Engineer: A histidine stands out on the helical face of our target, a RiboL-PSP-HEPN domain-containing protein from Pseudomonadota. The binder is a 65-residue minibinder.

The target sequence is: MSFATAEAETRERFGESRTLLAELRRGAPPPLQPLSQLQKAQRGLWLVSLYAAVERSVNASVEAALNEISAEEIKSADAISSIHCIFHFPKVQSLHSCGRGSIFDKSIALLEASSGDDILRTIDNPLAPSLQNVDSKTMHWVLGLFGASAMAASPAAQGRTNTLRERRNAVAHGRESAANVGERYTITELENMYNAGDEVVAAFSSALKDHCTSKSYLRITA

The starting binder is: MRRISFEEFLAAFLKRLRSSAGGDSEDLFFDALYEASEFGFSDDEISRLARAFRAALRRRRRRRR

Co-folded model of the target and the binder:
């Protein structure tokens, strides 16, 4: 997956969410009329679908970054330390799951792989499990693993994106009905959620894309 | 009213940050962003929270030298 493909998928998913929001706006009752139960549920399910667009877009950006770095065929020794948690993840996993008698052997294997001539390449996305139920904290942590700059999303957009995740969890886990969640939001507040998710995803993708373009995952050497 | 002001929220956050172990700072900050969004503080107020966090981290680094 390229960044161009990831960006196209993001536009498609957020475009769908924007189209649905326009339908919710067109169908909104006059200000003095209460929402029907159907209208409340539609707003709650829309929030669930918006979060799905956010989560998929973050995952697609990470896949694009992994693919772009792998395509550069960089030697492990030439890359910054943190990125080896990603590209040598099988060795990290082996160290994590080993018995106490193997800790130093597994640690040496990881350190040798990280300083050696092996090409930075991954077949699988080792971050995929960590990107389920993603929020702004996870995005910050992932950017740190790549050695990328912090995303340029406003603190308010990050807070709203975390609220969005919590609303999706409430509906998906059955703690609240879609109608109970949706009744709390005006159309303007739904639009604020859309804009926050869009901003955060764009900032996250830009941080990864700029990182790959500048090759900031390479060690600075004289 | 029972709702706290942004200034009270910020003071409480900075107090928690000063008393935390060093490894908890980012967790406290992201929790504060979520809480601030839930309280409905303005975008400007939430930006002030972020600036205060960064300033507090810089002071902590200087003291560790």
């Amino acid at each position: 997956m390229s960044f161009a493909t990831a960006e196209a998928e993001t536009r498609e998913r957020f475009g769908e969410s924007r189209t649905l929001l326009a339908e919710l706006r067109r169908g909104a009752p006059p200000p003095l009329q209460p929402l029907s139960q159907l209208q409340k549920a539609q707003r709650g399910l829309w929030l669930v679908s918006l979060y799905a667009a956010v989560e998929r877009s973050v995952n697609a950006s990470v896949e694009a970054a992994l693919n772009e770095i792998s395509a550069e065929e960089i030697k492990s020794a030439d890359a910054i330390s943190s990125i080896h948690c990603i590209f040598h993840f099988p060795k990290v996993q082996s160290l994590h799951s080993c018995g106490r008698g193997s800790i130093f052997d597994k640690s040496i294997a990881l350190l040798e792989a990280s300083s050696g001539d092996d090409i930075l390449r991954t077949i699988d996305n080792p971050l995929a499990p960590s990107l389920q139920n993603v929020d702004s904290k996870t995005m910050h942590w992932v950017l740190g693993l790549f050695g990328a700059s912090a995303m340029a999303a406003s603190p308010a957009a990050q807070g709203r994106t975390n609220t969005l995740r919590e609303r999706r969890n409430a509906v998906a886990h059955g703690r609240e009905s879609a109608a109970n969640v949706g009744e709390r939001y005006t159309i303007t507040e739904l639009e604020n959620m859309y804009n926050a998710g869009d901003e955060v995803v764009a900032a996250f993708s830009s941080a990864l894309k700029d990182h790959c373009t500048s090759k900031s995952y390479l060690r600075i050497t004289a | 009213m029972r709702r706290i002001s942004f200034e009270e929220f910020l003071a409480a956050f900075l107090k928690r940050l000063r008393s935390s172990a060093g490894g908890d700072s980012e967790d406290l900050f992201f929790d504060a962003l979520y809480e601030a969004s839930e309280f409905g503080f303005s975008d400007d107020e939430i930006s002030r929270l972020a600036r205060a966090f960064r300033a507090a981290l810089r002071r902590r680094r200087r003291r560790r030298r």

How do they meet?

Analyst: That histidine, His140, lies against Glu26 and Phe30 of the binder's second helix, which runs across the target from Lys137 to Arg167. The binder's third helix covers target Pro155, Ala156 and Arg160. None of these binders has been made or assayed, so structures and outcomes alike are predictions. Each mutant is compared with the reference, meaning the best design so far.

Engineer: Is D43Y a gain-of-affinity substitution?

Analyst: No, it sharply reduces predicted affinity. Asp43, on the binder's third helix, rests against target Ala156 and forms a salt bridge with Arg160. With tyrosine, no reliable binding pose emerges. Losing the charge pair could be responsible, as could having to fit a large ring there.

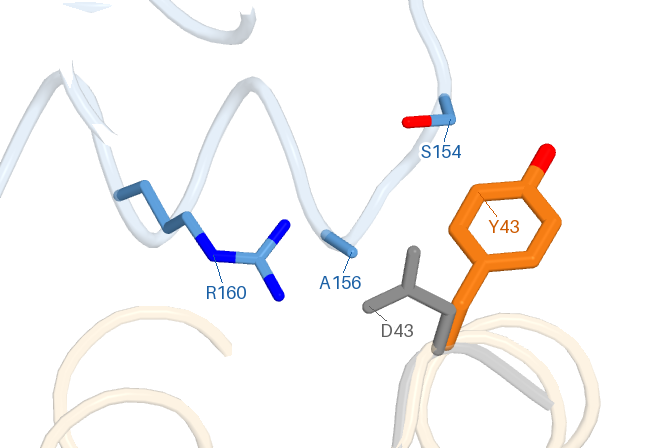
D43Y overlaid on the reference pose, with the old side chain gray, the new one orange, and target Ser154, Ala156 and Arg160 blue. These views use one predicted model apiece and draw its polar contacts as dashes; the discussion ignores those that don't recur across predictions.

Engineer: How would binding shift if the binder took on F30L?

Analyst: It is predicted to weaken greatly. The binder's Phe30 lies across target Ser136, Lys137 and His140, while the leucine mutant has no dependable placement. Leucine is still hydrophobic, but it may cover that surface less well than a broad, flat ring.

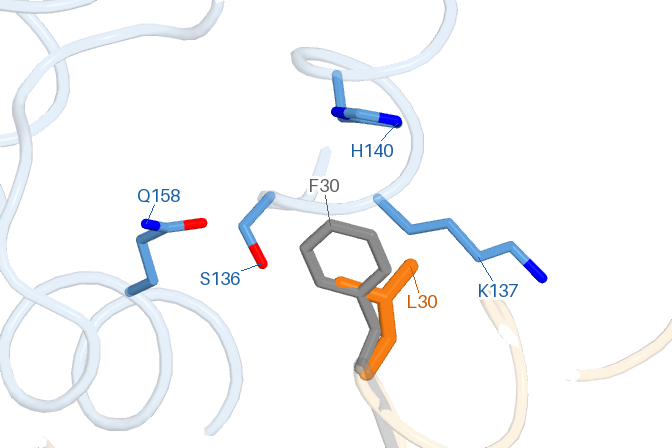
F30L overlaid on the reference pose beside target Ser136, Lys137 and His140.

Engineer: Does the binder bind better with F30L/D31Q?

Analyst: No, it is modelled as far worse. Besides removing the same ring, this mutant neutralizes binder Asp31, which has no consistent contact with the target. The pose is again uncertain, so glutamine doesn't rescue the leucine edit.

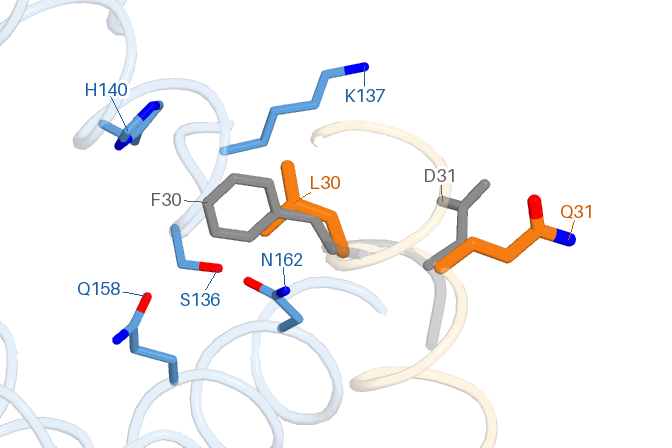
F30L/D31Q overlaid on the reference pose near target Lys137, His140 and Asn162.

Engineer: What's the verdict on L33Y?

Analyst: Unfavourable, with much weaker predicted binding. Leu33, on the binder's second helix, makes a nonpolar contact with the ring of target Pro155. The tyrosine mutant cannot be placed with confidence. I suspect its longer, rigid side chain and polar tip fit that space poorly.

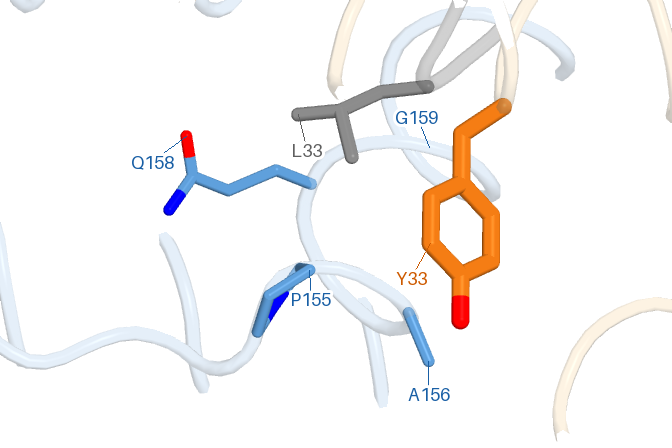
L33Y with target Pro155, Ala156, Gln158 and Gly159.

Engineer: Does S37Y gain affinity?

Analyst: No, computed affinity falls steeply. Binder Ser37 sits against target Gly159 and hydrogen-bonds to Thr163, and tyrosine leaves no convincing pose. Glycine has no side chain, so a neighbouring helix can approach closely, and a bulky ring would plausibly wedge the two apart.

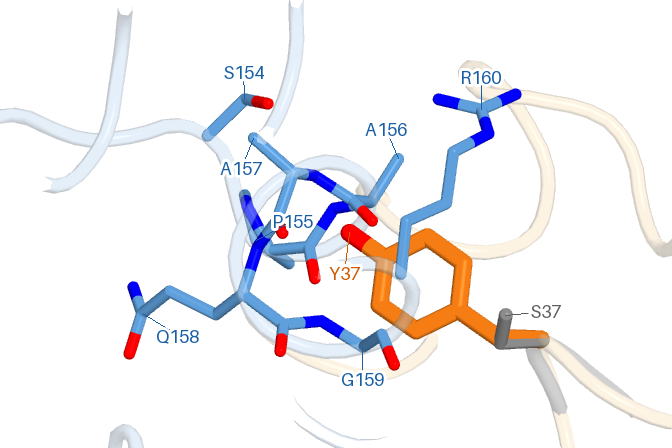
S37Y overlaid on the reference pose along target Ser154 through Arg160.

Engineer: Which way would binding move with G22S/F39Q?

Analyst: It is expected to strengthen, and this mutant becomes the reference. Neither binder position touches the target consistently, before or after, though binder Ser37 gains a hydrogen bond to the backbone of target Gly159. The edits may alter how the second helix sits, but the contacts don't show how, or which edit matters.

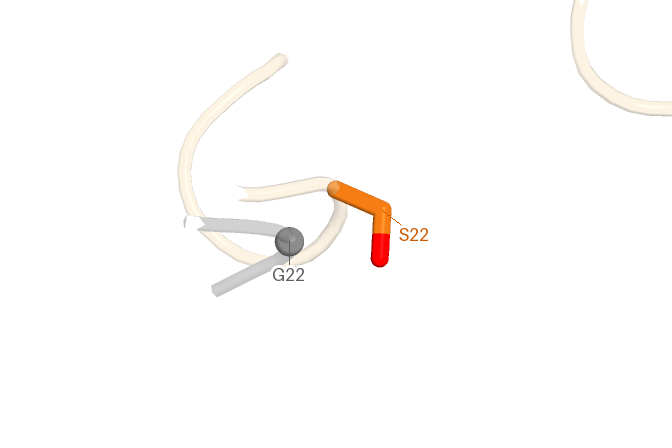
G22S, with no target residue close enough to be drawn.

Engineer: Is binding better with A50L?

Analyst: No, the prediction is much worse. Ala50, on the binder's third helix, touches target Pro155 with just a methyl group for a side chain. Leucine gives no settled pose, which suggests there is little spare room, even for another hydrophobic residue.

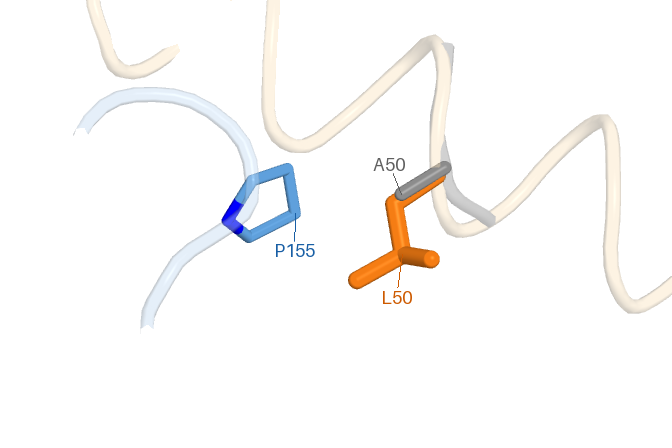
A50L overlaid on the reference pose next to target Pro155.

Engineer: And the verdict on Y34T?

Analyst: Favourable: predicted binding improves, so Y34T joins G22S/F39Q in the reference. Binder Tyr34 spreads over target Asn162, Thr163 and Glu166. Threonine keeps only the contact with Asn162, but adds a hydrogen bond to it. This polar patch may suit a short, well-placed hydroxyl better than a wide aromatic surface.

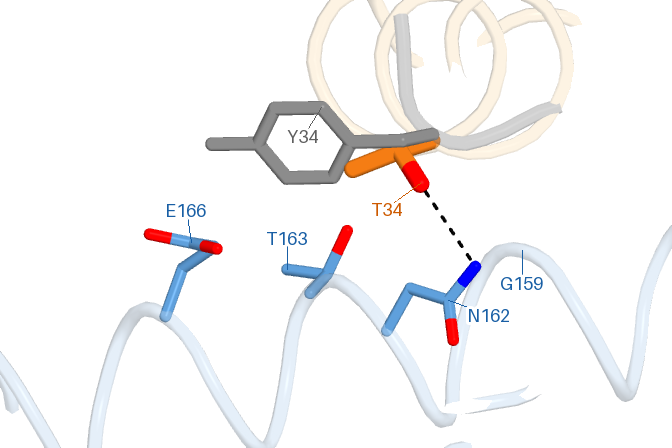
Y34T with target Gly159, Asn162, Thr163 and Glu166.

Engineer: Does E38S/I46V raise affinity?

Analyst: No, modelled affinity is about the same, and the reference stays. Binder Ser38 still hydrogen-bonds to target Thr163, now with a backbone bond too, but loses the glutamate's packing there and its salt bridge to Arg167. Binder Val46 touches target Pro155 and Ala156 as isoleucine does. Meanwhile, binder Thr34 gains a backbone hydrogen bond with target Thr163 and a contact with Glu166. Gains may offset losses, though the two edits can't be judged separately.

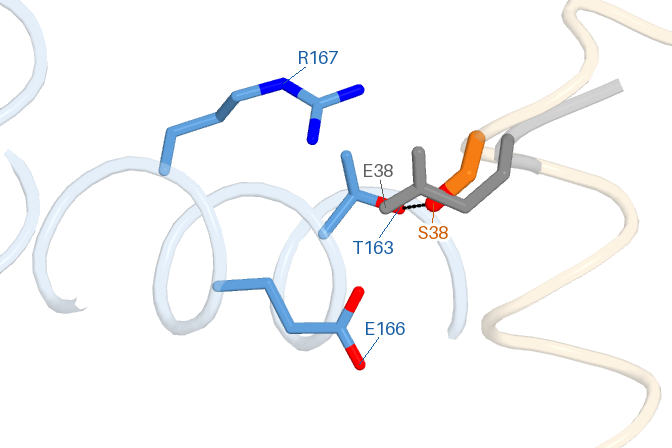
E38S with target Thr163, Glu166 and Arg167.

Engineer: How would binding respond to S47N?

Analyst: It is predicted to hardly shift, so the edit isn't kept. Ser47, on the binder's third helix, has no lasting target contact, whereas asparagine hydrogen-bonds to the backbone of target Ala156. That bond may only repay the cost of taking both groups away from water.

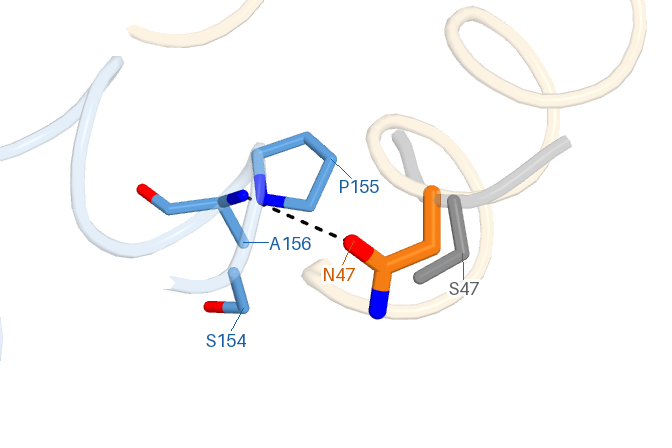
S47N with target Ser154, Pro155 and Ala156.

Engineer: Does the binder hold the target better with S37V?

Analyst: Yes, predicted binding is better, and S37V enters the reference. Binder Val37 gives up serine's hydrogen bonds to target Gly159 and Thr163, and nestles against Gly159 and Arg160. Binder Glu38 also loses its packing against target Thr163. Compact nonpolar contact seems worth more here than those interactions, with valine presumably filling a gap too small for tyrosine.

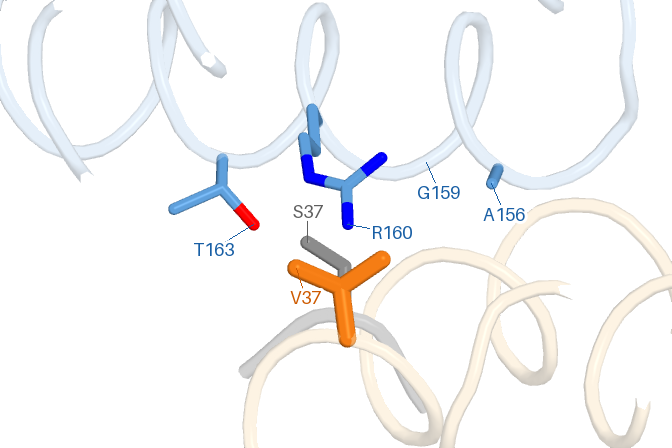
S37V with target Ala156, Gly159, Arg160 and Thr163.

Engineer: What's the call on F30Y?

Analyst: Neutral. Computed binding is essentially unchanged, so the reference keeps Phe30. Tyrosine preserves the ring's contacts with target Ser136, Lys137 and His140 and adds a hydrogen bond to His140, while binder Asp27 gains packing against target Lys137. The shared ring probably does most of the work.

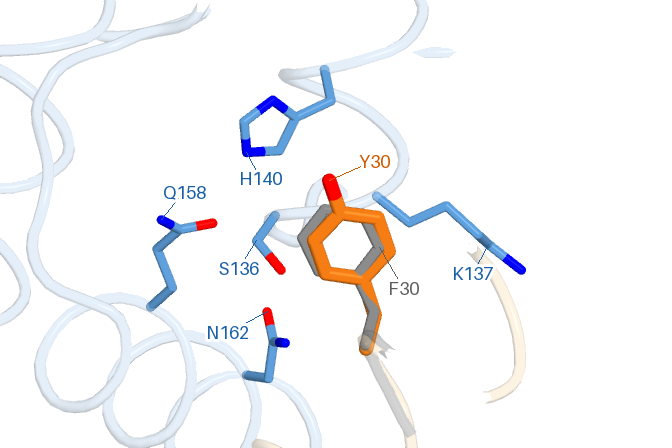
F30Y with target Ser136, Lys137 and His140.

Engineer: Is L33E an edit that gains affinity?

Analyst: No, it brings a large predicted loss. The contact between binder Leu33 and target Pro155 gives way to an uncertain pose. Proline offers nothing to balance a buried charge. Together with the tyrosine result, this suggests the position needs a moderately sized, nonpolar side chain.

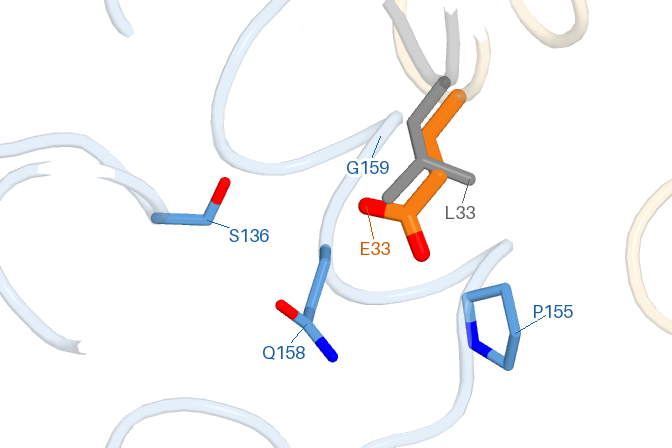
L33E with target Ser136, Pro155, Gln158 and Gly159.

Engineer: What would happen to binding with E26S/F30L?

Analyst: It is expected to weaken, so neither edit is kept. Binder Ser26 loses the glutamate's hydrogen bond and packing with target His140. Binder Leu30 still reaches target Ser136, Lys137 and His140, and Lys137 gains packing from binder Asp27 and a salt bridge from Asp31. Thinner coverage of the histidine may explain the loss, but the blame can't be divided. Unlike the earlier F30L mutants, this one holds a pose, perhaps because the improved reference supports it elsewhere.

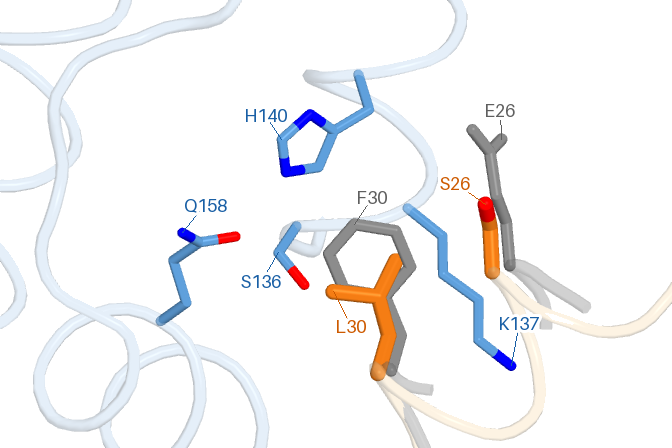
E26S/F30L with target Ser136, Lys137, His140 and Gln158.

Engineer: Does it bind better with G23E?

Analyst: No, about the same in the prediction, and the reference stands. Neither glycine nor glutamate at binder position 23 makes a persistent target contact, so the new charge apparently finds no partner across the interface.

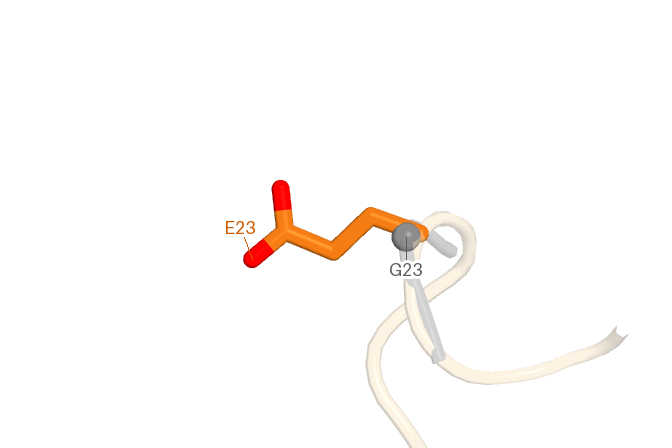
G23E, with no target residue near enough to be shown.

Engineer: Which design comes out best overall?

Analyst: The one carrying G22S/Y34T/S37V/F39Q. It is predicted to bind far better than the start, with moderate confidence in the modelled interface.

Its sequence is: MRRISFEEFLAAFLKRLRSSASGDSEDLFFDALTEAVEQGFSDDEISRLARAFRAALRRRRRRRR

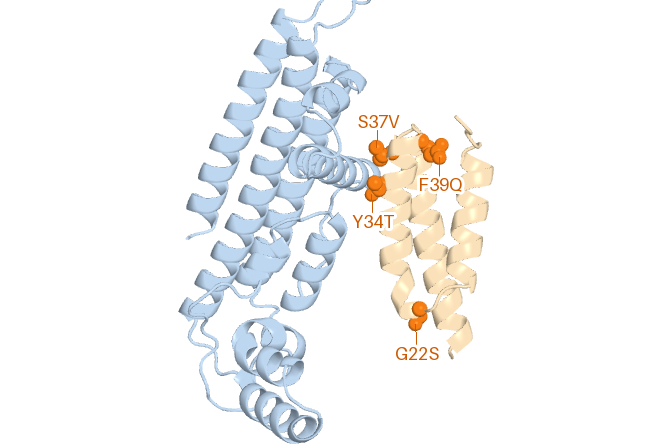
The whole final complex, with the target pale blue, the binder pale orange, and side chains that differ from the start as orange spheres.

Engineer: So what does this target want from a binder?

Analyst: The predictions favour a close, nonpolar fit over target Pro155, Ala156 and Gly159, supplied by binder Leu33, Val37, Ile46 and Ala50. They favour an aromatic ring at binder position 30, either phenylalanine or tyrosine, against target His140, and a small hydrogen-bonding threonine at position 34 facing target Asn162.

Around that core, the best design keeps acidic side chains: binder Glu26 meets target His140, Asp27 meets Lys137, Glu38 meets Arg167, and Asp43 meets Arg160. Their individual worth is less certain. Glu38 also lies near the like charge of target Glu166 and appears replaceable, at least alongside I46V. Away from the contacts, G22S/F39Q helps as a pair.

The predictions argue against tyrosine at binder positions 33, 37 and 43, leucine at 30 and 50, and a negative charge at 33. Extra hydrogen bonds from positions 30 and 47 bring no clear benefit, so they favour matching each side chain's size and polarity to the surface it faces before adding more bonds.